Redesigning a helical minibinder against an OmpH family protein from Oceanospirillales

The target is an OmpH family outer membrane protein from Oceanospirillales, and the site considered here lies on its helices. The chemical problem is one of mixture. Greasy target residues such as V41, F44, I52, L60 and L110 sit among basic ones (R45, K49, K63, R99) and acidic ones (D53, E59, D67, E106). A binder therefore has to bury nonpolar surface while placing its own charges beside suitable partners. Every structure and every effect described below is computed, with effects judged from how a structure prediction model rates the interface; nothing has been measured.

Target sequence: MRFLNVVLLTMVASFAQAEMNIAVVDMQRAVLASDEAKVAVDKFRAEKKSEIDTITSLELELKAIQDKIAQDGEIMSEDERRKLKNSFEEKATTYKFHRQNMQKAEQQQLQALAQAMEPKMQAALKAIIDEKKFDLVVRPDMVIYNSPGTDITKLLLERLNAAK

The starting binder is a minibinder of 66 residues: LAEYVIAKVEEAGDDDDALLNLLEELVAYLKDNDDDDEDEKKEVEELIEYVKEVIFLRRLRRAFSS

In silico complex, binder last:
Amino acid sequence: MRFLNVVLLTMVASFAQAEMNIAVVDMQRAVLASDEAKVAVDKFRAEKKSEIDTITSLELELKAIQDKIAQDGEIMSEDERRKLKNSFEEKATTYKFHRQNMQKAEQQQLQALAQAMEPKMQAALKAIIDEKKFDLVVRPDMVIYNSPGTDITKLLLERLNAAK
Amino acid sequence: LAEYVIAKVEEAGDDDDALLNLLEELVAYLKDNDDDDEDEKKEVEELIEYVKEVIFLRRLRRAFSS
């Protein structure tokens, strides 16, 4: 009878260890914040600097015309208003061309980065899962609430940077 | 001046219009002070480049998350 009570007590302790370990991770944020991503993005920005400056200049010019029409439109001559509208349309067309080319280049760069880092990211995440004994890992967009201790995004980032 | 720009950048977050307003302000400041003060001119030019970089990186981050 006493031996059976000792066995029953140890079986109850074993049930306490069956809790679910759940983690939340933002893999895209960890990848983009990594040292490898910073190097690639800095290089991409440097290669595209002339195009970026052209786009920025056009944005400022378009904004200035828009603001001037909003501020002074009622007191402008018909001739001045027509000239501003023509200038805006010309600059807007040029802006759209450059912006579309830049968006395409950005998407190609981001896809190349994601593909290059996928093996490292998967290996680092697997190592964390094995080390911490997580049973489930979810993306932030699937979560209404999580305590700060369940978010392993910073830990994943640290492991990505360390794997170099 | 740098403290003002950094605070405005942090306040703007992902608001491209707020960042473009800041950039427009810096460009106007540079034009209004086109004089002999080369040290101040260089500081404003560096802040302009900083804001341009912030705009680019925040756009890139949004593109990656979509």

In its modelled complex, two binder helices meet the target. Helix 2 contributes L20, N21, L23 and E24, and helix 3 contributes a longer stripe from E49 to F64. This is the first working design, and each round is compared with the working design of the moment.

The first round combines three swaps, L20I, K52R and L60I. In the working design, binder L20 lies against target E59, K52 forms a salt bridge with D53 and also touches T56, and L60 nestles among V41, E106 and L110. The triple variant underperforms in silico by a large margin, and the working design stays. The model no longer places the binder with confidence, so there are no new contacts to compare. All three swaps are conservative in character, and this round cannot say which one matters.

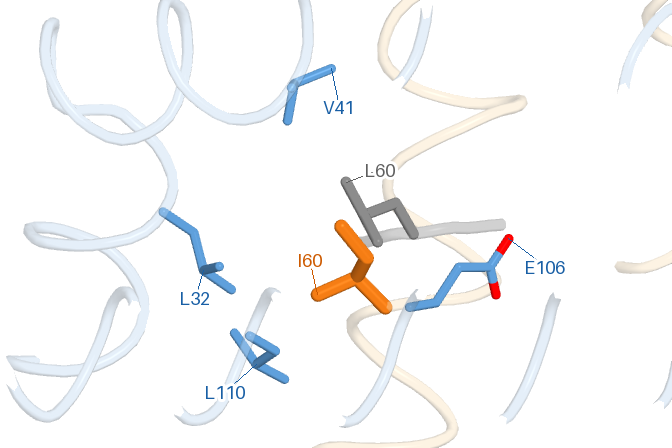
Close-up of L60I near target residues L32, V41, E106 and L110, with the old side chain in gray, the new one in orange and the target in blue. Each close-up shows one of several predicted models, with close polar atoms joined by dashes; the discussion ignores those that don't recur across predictions.

The next round makes one swap on helix 2, L23M. The leucine rests on target L60. Computed binding is essentially unchanged, and the working design is kept. M23 still covers L60 and also reaches T56, while binder E53 gains a salt bridge with target R45. Methionine is nonpolar and flexible, which probably lets it stand in for leucine here.

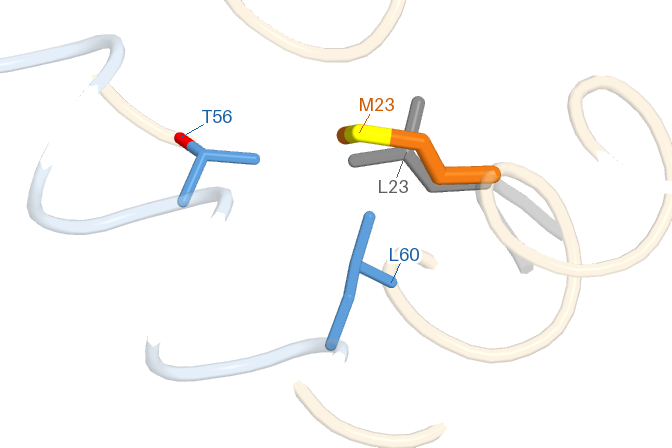
Close-up of L23M beside target residues T56 and L60.

Attention returns to position 60, this time alone, with L60F. The original leucine touches V41, E106 and L110 on the target. The model gives a plain predicted loss, so L60 remains. F60 actually touches more of the target, adding F44 and Q109, but binder R61 loses its contact with L32. The larger ring may disturb its surroundings, and the longer contact list does not bring a better prediction.

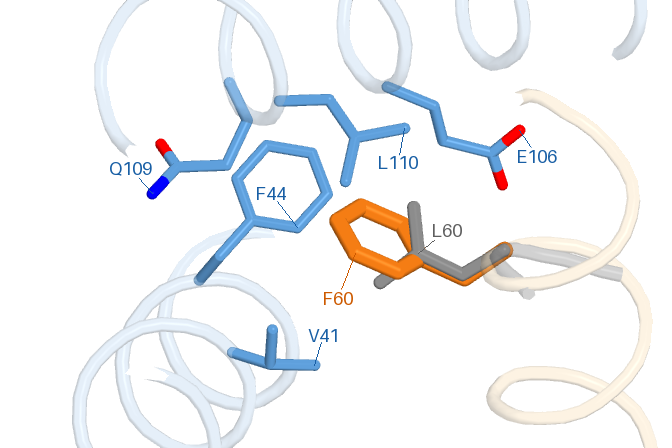
Close-up of L60F with target residues V41, F44, E106, Q109 and L110.

K52R is now tried by itself. K52 pairs with target D53 and lies against T56. Computed binding drops sharply, the binder loses its confident placement, and K52 is retained. Arginine keeps the positive charge, so charge alone does not seem to be what this position needs; arginine's bulkier head group may suit it less well, though the contacts cannot confirm that.

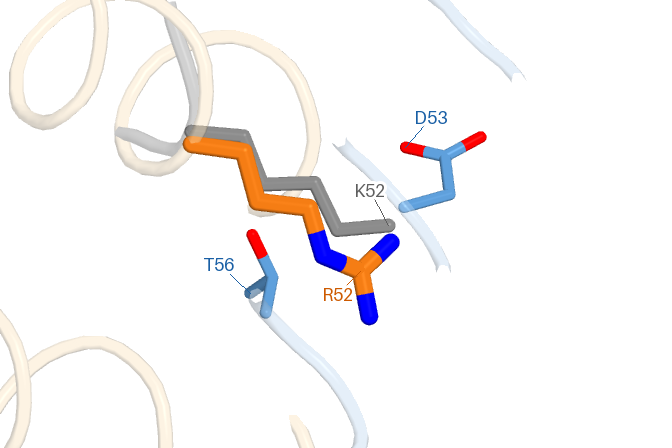
Close-up of K52R, laid onto the earlier design's pose, near target residues D53 and T56.

Position 23 receives an aromatic side chain in L23F, again replacing the leucine that covers target L60. This swap brings a large predicted loss, with no dependable placement of the binder, and is not carried forward. Phenylalanine is as greasy as leucine but bulkier and more rigid than methionine, so size or shape is a likelier cause than polarity.

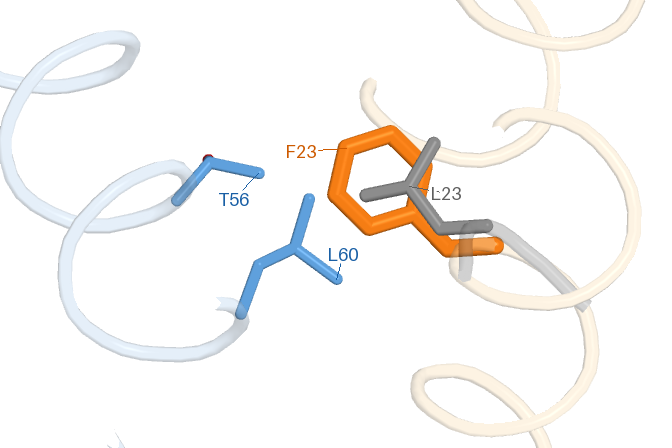
Close-up of L23F beside target residues T56 and L60.

Three swaps come together in L20H, E24D and E53K. Binder L20 touches target E59; E24 sits near D67, an acid facing an acid; and E53 lies against R45 with D42, another acid, close by. The combination far underperforms the working design in silico, which therefore stands, and the interface is no longer confidently modelled. E53K would set a positive charge near target R45, a plausible source of repulsion, but the round does not separate it from the other two swaps.

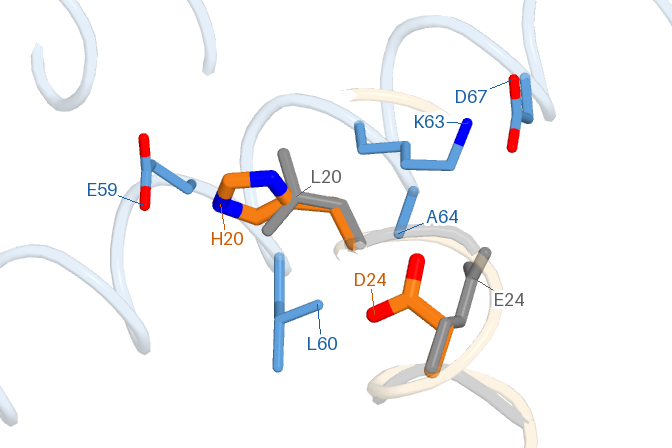
Close-up of E24D and L20H, laid onto the earlier design's pose, near target residues E59, L60, K63, A64 and D67.

F56M tests the aromatic residue in the middle of helix 3. F56 covers target F44, R45 and I52. Computed binding goes down steeply, the predicted placement becomes unreliable, and F56 stays. Methionine is nonpolar too, so greasiness alone appears insufficient; the loss of the aromatic ring beside F44 and R45 is a reasonable suspect.

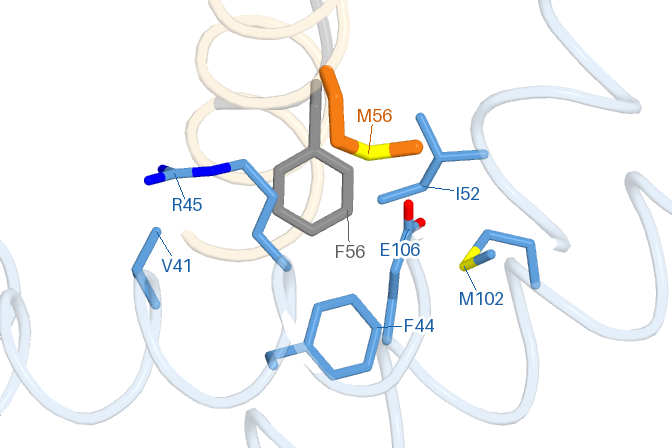
Close-up of F56M with target residues V41, F44, R45, I52, M102 and E106.

The following round joins E24Y, R61S and F64H. E24 is close to the like charge of target D67, R61 touches L32, and F64 lies against Q28, V31, L32 and L110 while its backbone hydrogen-bonds to Q28. The result is a plain predicted loss, and none of the three is adopted. Y24 does gain contacts with L60, K63 and A64, but S61 has no steady target contact, and H64 no longer touches V31 or keeps the backbone hydrogen bond. Losses at the end of helix 3 may outweigh the gain at position 24, though the swaps are not tested apart.

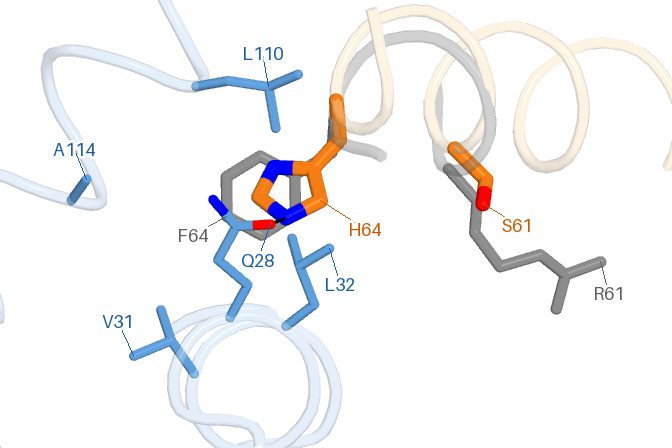
Close-up of F64H and R61S near target residues Q28, V31, L32, L110 and A114.

L23Q, E49D and E53D are made together. L23 covers target L60, E49 forms a salt bridge with K49 despite having D53 nearby, and E53 lies against R45. The trio underperforms by a wide margin in silico, with no trustworthy interface, and the working design is unchanged. Both acid swaps keep the charge but shorten the side chain, and L23Q puts a polar group over a greasy residue; any of these could contribute.

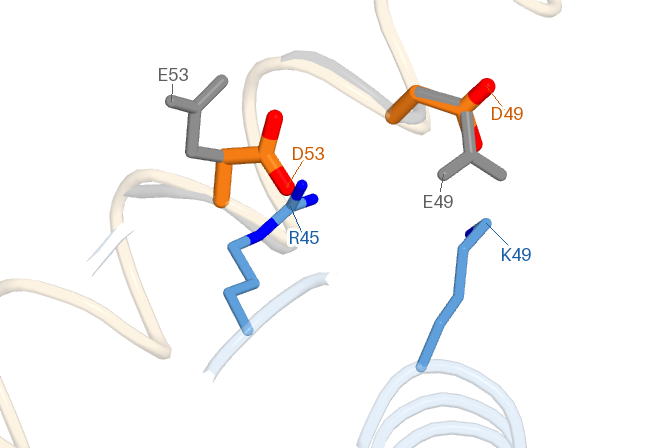
Close-up of E53D and E49D, laid onto the earlier design's pose, near target residues R45 and K49.

Position 52 is revisited with K52F, replacing the lysine that pairs with target D53 and touches T56. Another large predicted loss follows, the binder is not placed confidently, and K52 is kept. Phenylalanine cannot form a salt bridge with D53, which probably counts against it.

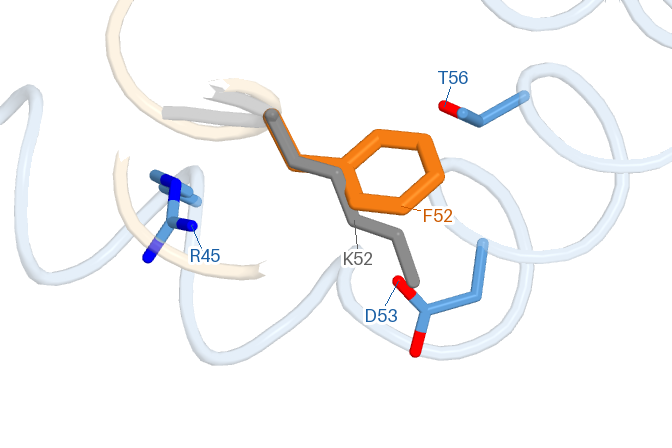
Close-up of K52F, laid onto the earlier design's pose, near target residues R45, D53 and T56.

L23V, R59N and A63S form the next set. L23 covers target L60, R59 makes a salt bridge with E59 although R99 is near, and A63 has only marginal contact with L110. Computed binding falls far below that of the working design, which carries on, and the pose is again uncertain. Asparagine has no charge to offer E59, a possible cause, but the shared test leaves each swap's part unknown.

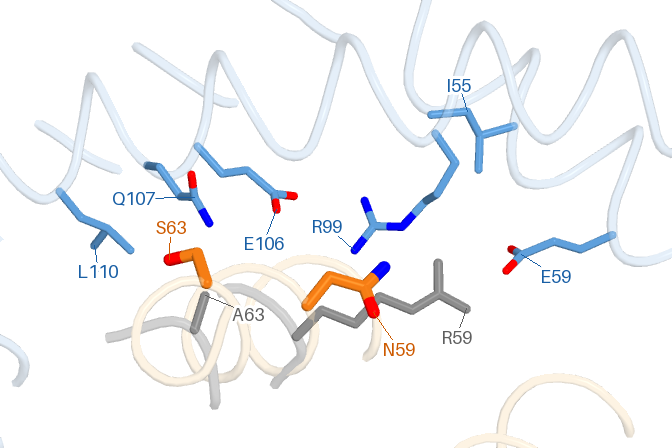
Close-up of R59N and A63S, laid onto the earlier design's pose, near target residues I55, E59, R99, E106, Q107 and L110.

Another trio follows: L20A, E49F and F64W. They replace the leucine on target E59, the glutamate paired with K49, and the phenylalanine set against Q28, V31, L32 and L110. The predicted loss is large, the placement is not reliable, and all three are dropped. E49F gives up the charge that pairs with K49, one plausible factor among several.

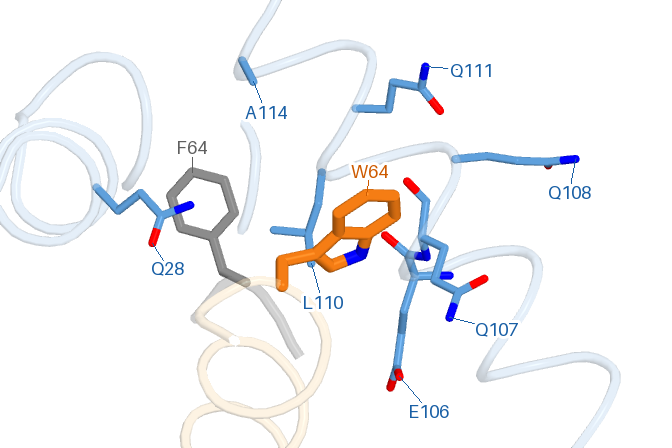
Close-up of F64W, laid onto the earlier design's pose, near target residues Q28, E106, Q107, Q108, L110, Q111 and A114.

A63Q is tested alone. The small alanine makes only slight contact with target L110. The variant outperforms the working design in silico and replaces it, so Q63 is carried forward. The Q63 side chain hydrogen-bonds to the backbone of target Q103 and lies against Q107 and L110. A longer, polar side chain probably helps by filling space that alanine leaves open and by adding that hydrogen bond.

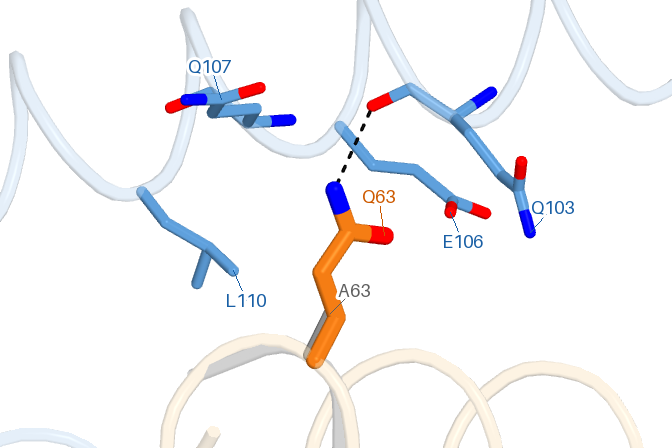
Close-up of A63Q with target residues Q103, E106, Q107 and L110.

With Q63 in place, L20A, L60A and F64L are combined. L20 touches target E59, L60 touches V41, E106 and L110, and F64 touches Q28, V31, L32 and L110. Computed binding goes down heavily, confidence in the pose is lost, and the Q63 design stands. All three swaps shrink nonpolar side chains, so lost burial is a sensible inference for the set, not for any single member.

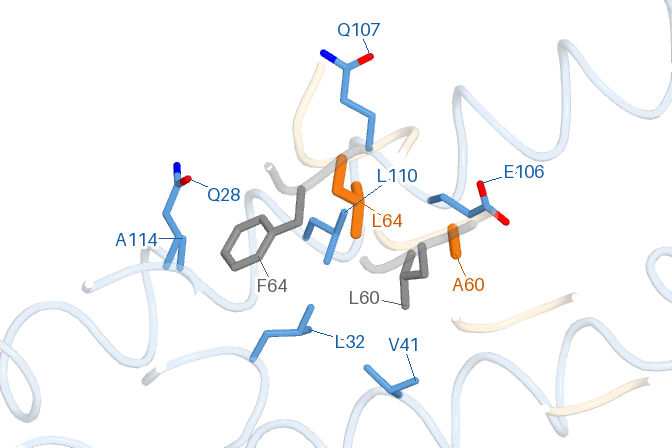
Close-up of F64L and L60A, laid onto the earlier design's pose, near target residues Q28, L32, V41, E106, Q107, L110 and A114.

K52R returns, now with R61P and S65V. K52 still pairs with target D53 and touches T56, R61 touches L32, and S65 has only faint contact with Q28. The set shows a large predicted loss and no dependable pose, so the working design remains. K52R was already harmful alone in the earlier background, and proline tends to disrupt helices; either could be enough.

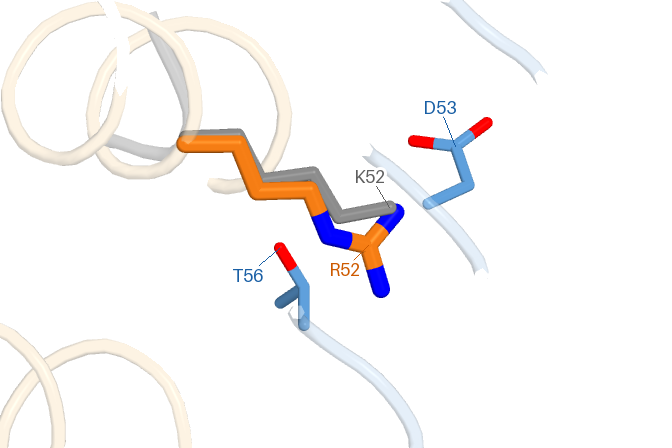
Close-up of K52R, laid onto the earlier design's pose, near target residues D53 and T56.

The next combination is E24Q, L57D and F64A. In the Q63 design, E24 forms a salt bridge with target K63 but also sits near the acid D67; L57 has only slight contact with V41; and F64 covers Q28, V31, L32 and L110. The model returns a predicted gain, and all three swaps enter the working design. Q24 still touches K63 and now hydrogen-bonds to D67, D57 forms a salt bridge with R45, and A64 keeps contact with L110 while its backbone hydrogen-bonds to Q28. The new polar partners may repay the contacts lost with F64, but the swaps are not separated.

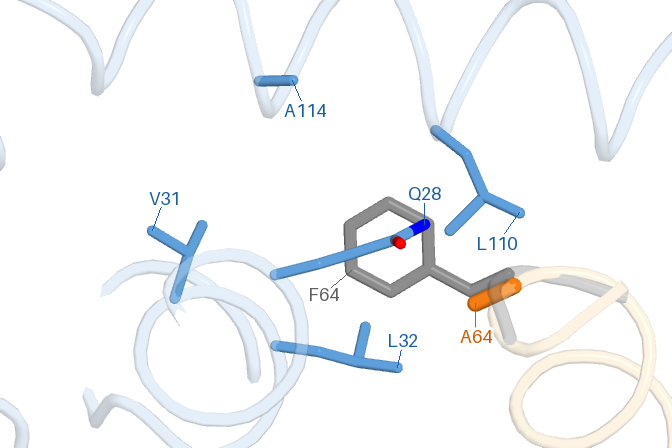
Close-up of F64A near target residues Q28, V31, L32, L110 and A114.

That was the last round, and its product is the best design overall, with a confidently predicted interface and a large computed improvement over the start. It carries E24Q, L57D, A63Q and F64A.

Final binder sequence: LAEYVIAKVEEAGDDDDALLNLLQELVAYLKDNDDDDEDEKKEVEELIEYVKEVIFDRRLRRQASS

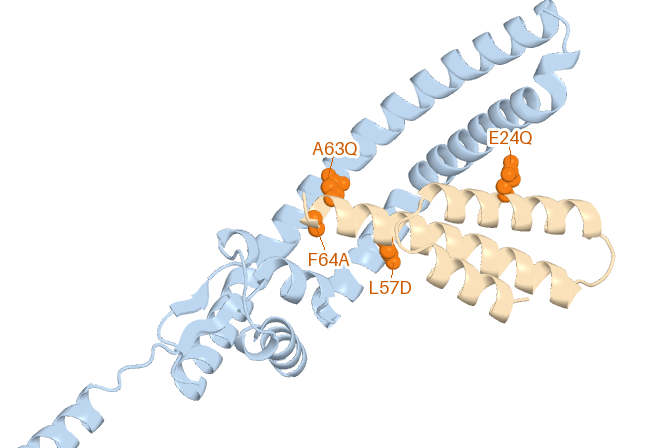
The whole final complex, with the target in pale blue, the binder in pale orange, and the side chains that differ from the start as orange spheres.

Taken together, the predictions favor a binder that lays a helix 3 stripe along this target, supported by helix 2. At position 56 they favor phenylalanine over methionine, against target F44, R45 and I52. At position 60 they favor leucine over phenylalanine, against V41, E106 and L110; isoleucine and alanine appeared only in failing combinations. Position 23 wants a flexible nonpolar side chain over L60: leucine or methionine serves, while phenylalanine does not. Position 52 wants lysine specifically, near D53 and T56, since both arginine and phenylalanine fail alone. Position 63 gains from glutamine, which reaches the Q103 backbone.

Other lessons are less certain because the swaps came in groups. Acids facing R45 and K49, from positions 53, 57 and 49, and a basic residue facing E59, from position 59, fit the final model. Glutamine at 24 and alanine at 64 are acceptable within the final combination, but neither is shown to help by itself. L20 is best left alone, as every set that changed it did much worse, though none isolates it. What the predictions advise against is extra bulk at positions 23 and 60, and the assumption that a swap is safe because it preserves charge or greasiness.